# Shaping a nanobody against a Corallococcus Sel1 repeat protein

The target is a Sel1 repeat family protein from Corallococcus, or possibly one domain of it. Its binding site is mostly helical, mixing hydrophobic and charged side chains, with an arginine and a lysine in an adjoining loop.

Target sequence: MDVPAALRLGHQALSAQNALGATQQFELVLGQDRKNASALMGMGVVNFLRNQQVEALRFLELARAVGNQQARAEASFWMACVRRADRQSKPAQEALRRAVREGWSPPEGNALVDRELQRLSGEGPMFEQLLKEARGRKRAQGRDPQGAGSVSP

Starting nanobody: QVQLVESGGGSVQAGGSLRLSCAASGVTSGIFDMGWFRQAPGKQREFVAAIMFFGFTTYYADSVKGRFTITRDNAKNTMYLQMDSLKPEDTAVYYCNAEEYGPGDDDPDYWGQGTQVTVSS

Every structure and binding effect here is a computer prediction, not a measurement. Numbering is sequential along each chain and follows no antibody scheme. Swaps are always in the nanobody, and each round is built on and compared with the working design, meaning the best so far.

## CDR1, CDR3 and the target's basic residues

Round 1 swaps I to L at position 31 and D to L at position 107, and the result is expected to be a much weaker binder. In CDR1, I31 rests against target R58 and F59, while D107 in CDR3 forms salt bridges with target R34 and K35. The variant has no reliable pose to inspect. Losing the negative charge is a plausible cause, but leucine's different branching at 31 could also matter.

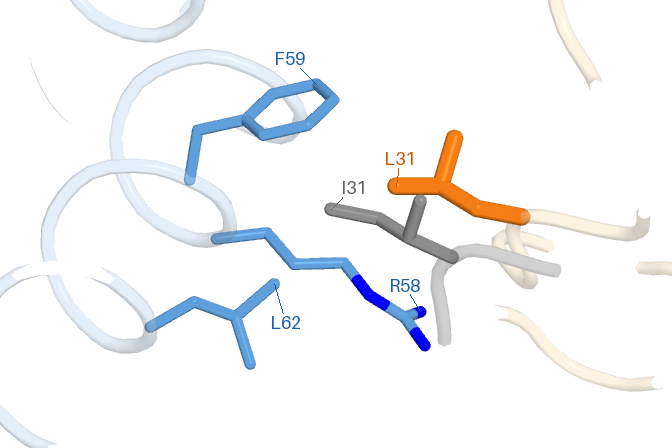
I to L at position 31 beside target R58, F59 and L62, with the old side chain gray, the new one orange and target residues blue. Only one of the repeated predictions is pictured each time, with dashes for its possible hydrogen bonds; the description keeps to bonds found in a majority of the models.

Round 2 combines S to Q at position 29 with D to E at position 33, and predicted binding is far weaker. Binder S29 makes a backbone hydrogen bond with target R58, and D33 pairs with target R34. The new contacts are uncertain. Glutamate keeps the charge but adds length, which may misalign the salt bridge, though the glutamine could equally be responsible.

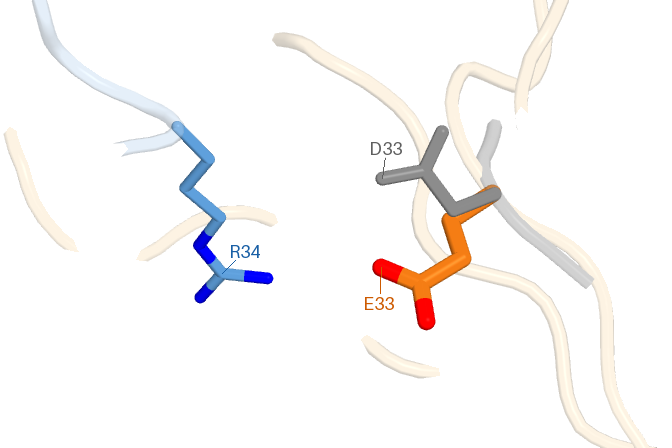
D to E at position 33 beside target R34.

In round 3, Y to E at position 101 is expected to give a much weaker binder. The tyrosine lies against target R34 and L62, and the variant cannot be placed with confidence. An acid near arginine might look attractive, but this spot seems to need a broad ring that can cover both arginine and leucine.

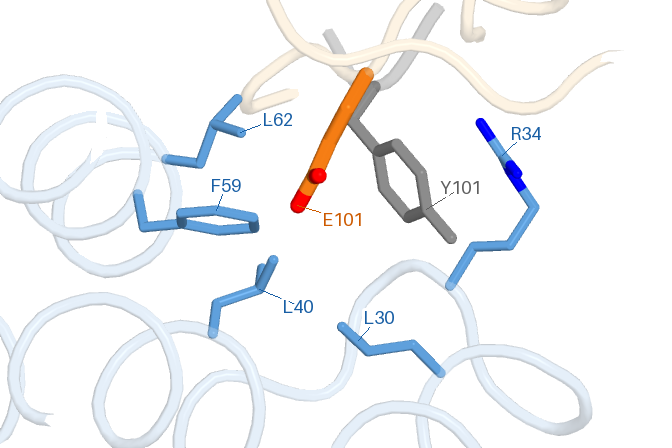
Y to E at position 101, laid onto the earlier pose near target R34, F59 and L62.

## CDR2 and CDR1 along the helices

Round 4 brings M to N at position 52 and F to S at position 56, again with much weaker predicted binding. Binder M52 covers target E27, L30 and G31, and F56 covers target L20, T23 and Q24. No dependable pose emerges. Two smaller, polar side chains probably give up too much nonpolar packing.

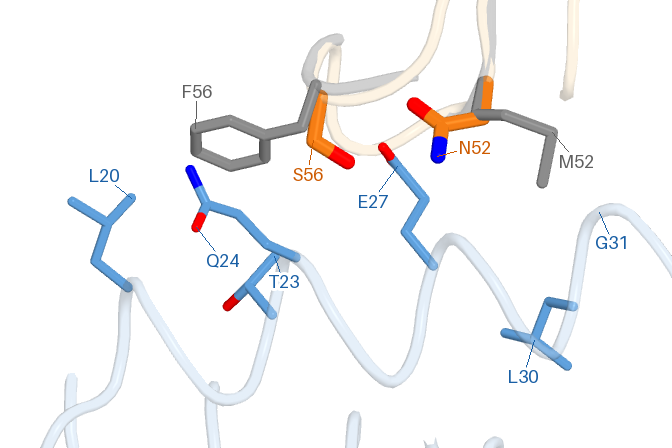
M to N at position 52 and F to S at position 56, laid onto the earlier pose near target L20, T23, E27 and L30.

With I to Y at position 31 and D to Y at position 33, round 5 is expected to be a far weaker binder. The isoleucine beside target R58 and F59 and the acid paired with target R34 both become bulky rings, whose placement is unresolved. Crowding, loss of the salt bridge or both could account for it.

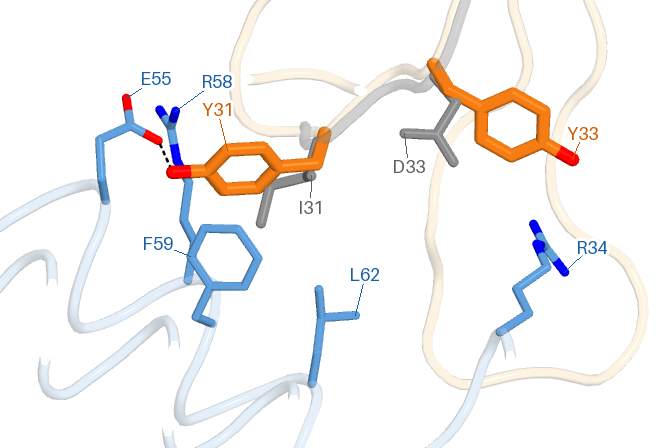
I to Y at position 31 and D to Y at position 33 near target R34, R58 and F59.

Round 6 swaps T to D at position 57, and modelled binding weakens sharply. The threonine sits against target E27 and hydrogen bonds to it through both backbone and side chain. Although the variant has no trustworthy pose, repulsion between the two acids is a natural explanation.

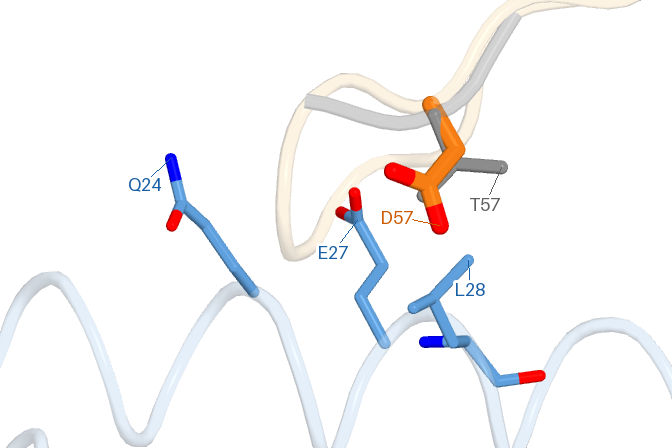
T to D at position 57, laid onto the earlier pose near target Q24, E27 and L28.

Round 7, F to L at position 53 with F to I at position 56, is expected to bind about as well as the working design. Binder L53 keeps the contact with target F59 and adds E27 and L30. Binder I56 loses target L20 but retains T23, Q24 and the backbone bond to E27. Neither position seems to require an aromatic ring, though a gain and a loss could be cancelling. The starting sequence remains the working design.

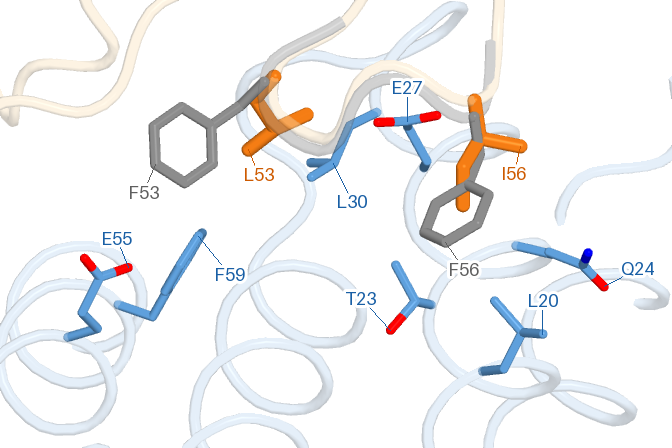
F to L at position 53 and F to I at position 56 near target L20, T23, E27 and F59.

Round 8 swaps F to H at position 53 and is expected to yield a stronger binder. Phenylalanine leans on target F59, whereas histidine only grazes target E27 and E55. A polar ring may suit those acidic neighbours, but such light contacts do not really explain the gain. H53 enters the working design.

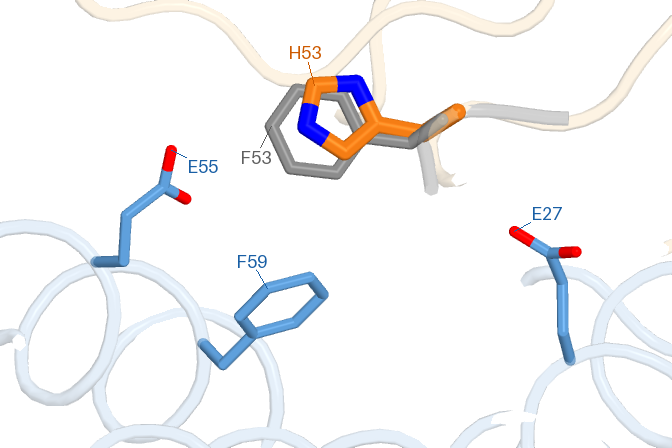
F to H at position 53 near target E27, E55 and F59.

Round 9 adds S to Y at position 29 and F to L at position 56, and predicted binding strengthens. Binder Y29 keeps the backbone bond to target R58 and now also lies against V54 and R58. Binder L56 preserves the phenylalanine's contacts with target L20, T23, Q24 and E27. The tyrosine's extra packing may help, but the two effects cannot be separated. Both swaps are carried forward.

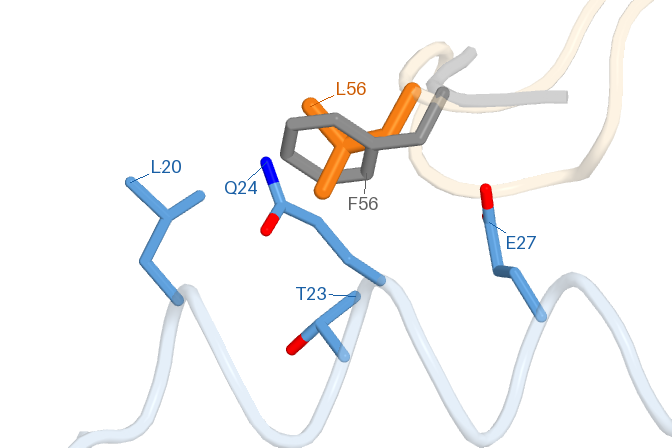
F to L at position 56 beside target L20, T23, Q24 and E27.

Round 10 pairs M to L at position 52 with H to F at position 53, and a stronger binder is expected. Binder L52 touches target E27 but gives up methionine's contacts with L30 and G31. Position 53 trades the hydrogen bond that histidine by now makes to target E55 for packing against E27, L30, M43 and F59. Next door, binder F54 shifts from target M43 and F59 to R50, and binder G55 gains a backbone bond to target E27. Binder Y101 loses target L62.

The restored phenylalanine reaches more of the target than it does at the start, suggesting that the best residue at 53 depends on its neighbours. Both swaps join the working design, and neither can take sole credit.

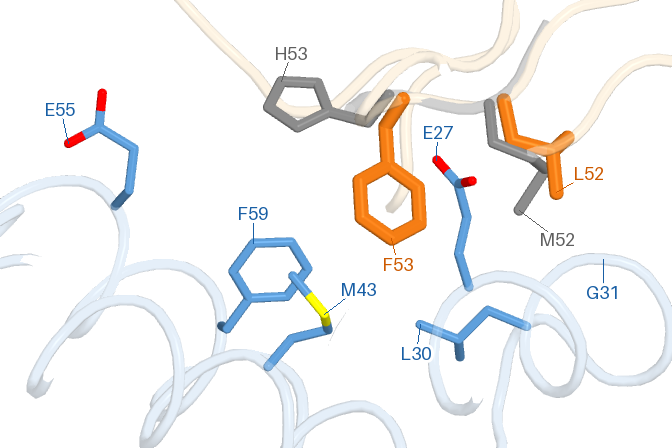
M to L at position 52 and H to F at position 53 near target E27, L30, M43 and F59.

## CDR3 and the CDR2 hydrophobic patch

In round 11, P to L at position 103 is expected to make a weaker binder. Proline only brushes target K35, L62, A65 and V66, while leucine settles against E61, L62 and A65. Binder F54 and Y101 also gain contacts, but F53 loses target E27, L30 and M43. Proline's stiffness may hold CDR3 in a shape that suits the whole interface.

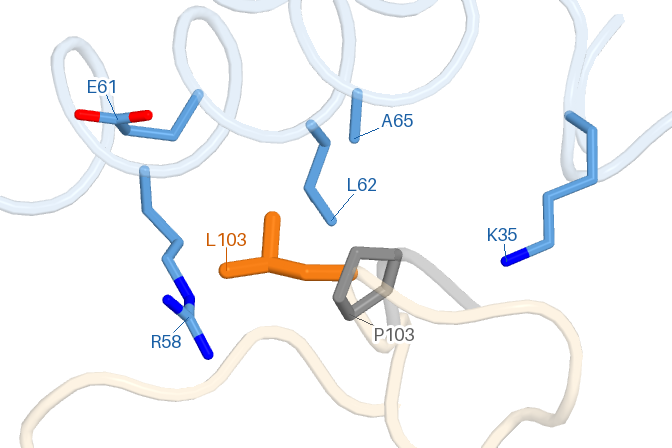
P to L at position 103 near target K35, E61, L62 and A65.

Round 12 swaps L to A at position 52, and the prediction is a much weaker binder. Alanine still touches target E27, but binder F53 loses target E27, L30 and M43 as F54 moves onto target M43, N47 and F59. Leucine's bulk may brace these rings. Round 11 has a similar shift at less cost, so the contacts are only a partial explanation.

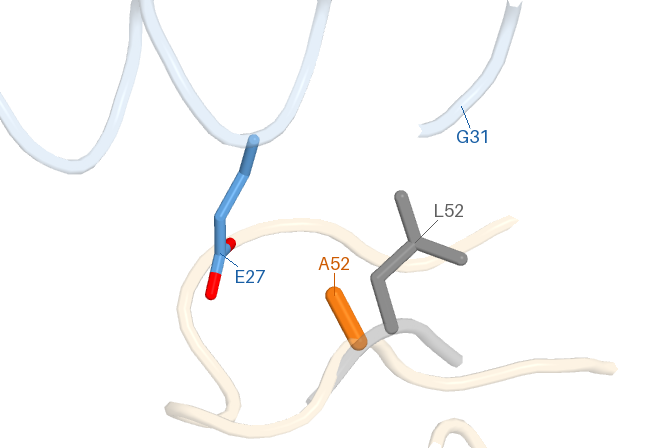
L to A at position 52 beside target E27 and G31.

Round 13 makes two swaps, E to D at position 99 and Y to G at position 101, and computed binding is far weaker. Binder E99 holds target R34 by a salt bridge, a backbone bond and packing, with Y101 against the same arginine. The variant's pose is uncertain, but a shorter acid and a missing ring would plausibly loosen that hold.

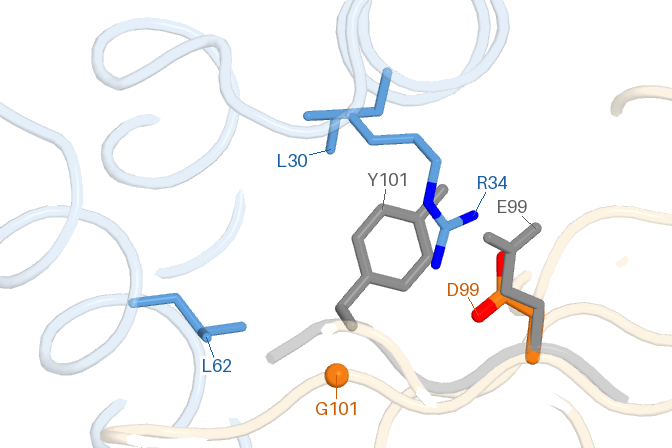
E to D at position 99 and Y to G at position 101, laid onto the earlier pose near target L30, R34 and L62.

For round 14, L to F at position 56 and E to Y at position 99, a much weaker binder is expected. Position 56 keeps the same partners. Binder Y99 still touches target R34 but lacks the salt bridge and backbone bond, and F53 again loses much of its packing. Since earlier working designs tolerate F56, the missing acid is the likelier cause, though it is not tested alone.

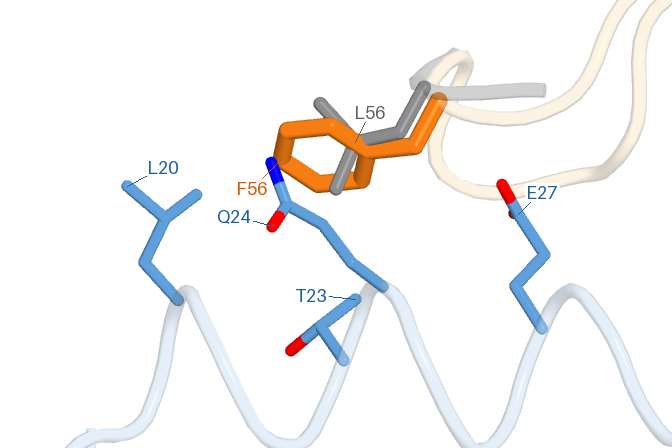
L to F at position 56 beside target L20, T23, Q24 and E27.

Round 15 swaps F to Y at position 53 and T to N at position 57, greatly weakening predicted binding. Of the phenylalanine's partners, Y53 retains only target F59. Binder N57 still hydrogen bonds to target E27 and adds contacts with Q24 and L28, but binder G55 loses its backbone bond to E27. The added hydroxyl may fit the nonpolar patch poorly, or asparagine may displace the loop.

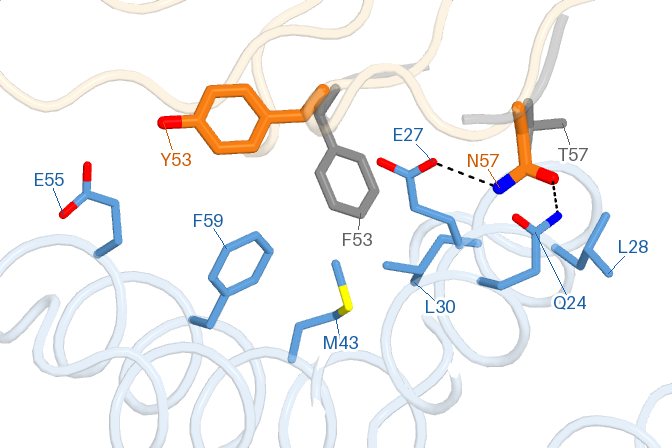
F to Y at position 53 and T to N at position 57 near target Q24, E27, L28 and F59.

Round 16, P to M at position 103, is expected to be a weaker binder. Methionine replaces proline's glancing contacts with packing against target E61, L62 and A65, while binder F53 loses target E27, L30 and M43. As with leucine here, extra local contact appears to come at CDR2's expense.

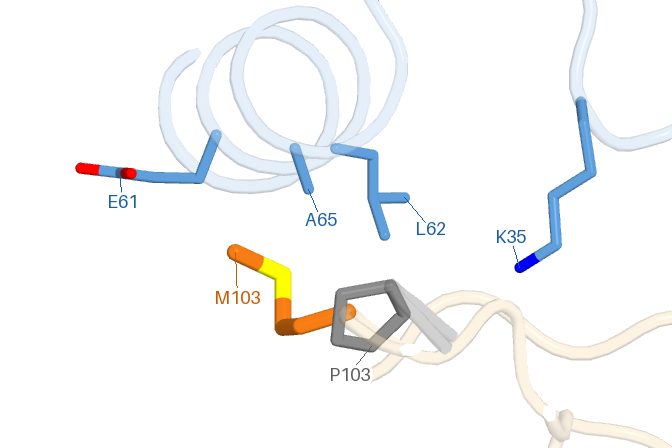
P to M at position 103 near target K35, E61, L62 and A65.

## The whole interface

The best design comes from round 10 and is expected to be a much stronger binder than the start. It carries S to Y at position 29, M to L at position 52 and F to L at position 56.

Final nanobody: QVQLVESGGGSVQAGGSLRLSCAASGVTYGIFDMGWFRQAPGKQREFVAAILFFGLTTYYADSVKGRFTITRDNAKNTMYLQMDSLKPEDTAVYYCNAEEYGPGDDDPDYWGQGTQVTVSS

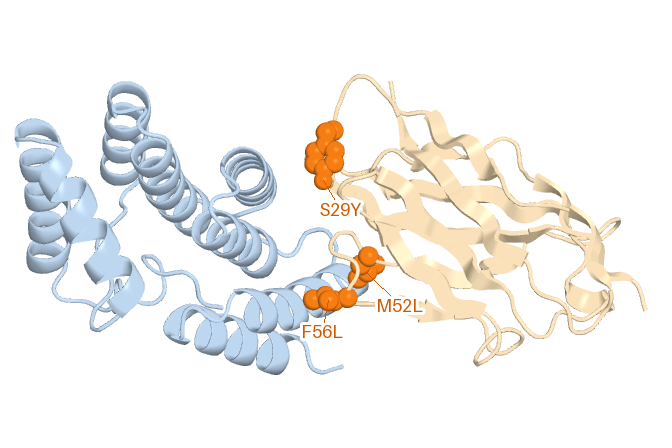
The final complex, with the target pale blue, the binder pale orange and side chains that differ from the start as orange spheres.

The predictions favor a binder built around two charged target residues. Target E27 takes backbone hydrogen bonds from binder positions 54 to 57, plus one from the T57 side chain. Target R34 is surrounded by binder acids D33, E99 and D107 and the Y101 ring, while D107 and the CDR3 backbone also engage target K35.

Along the helices, they favor hydrophobic side chains: leucine at 52 together with phenylalanine at 53, and leucine at 56, introduced alongside tyrosine at 29. Binder I31 stays against target R58 and F59, and proline beats both longer replacements at 103.

They argue against an acid at 57 or 101 and alanine at 52. Paired swaps also caution against altering the acids around target R34. Judge any new contact by what it costs elsewhere, especially in the packing of binder F53.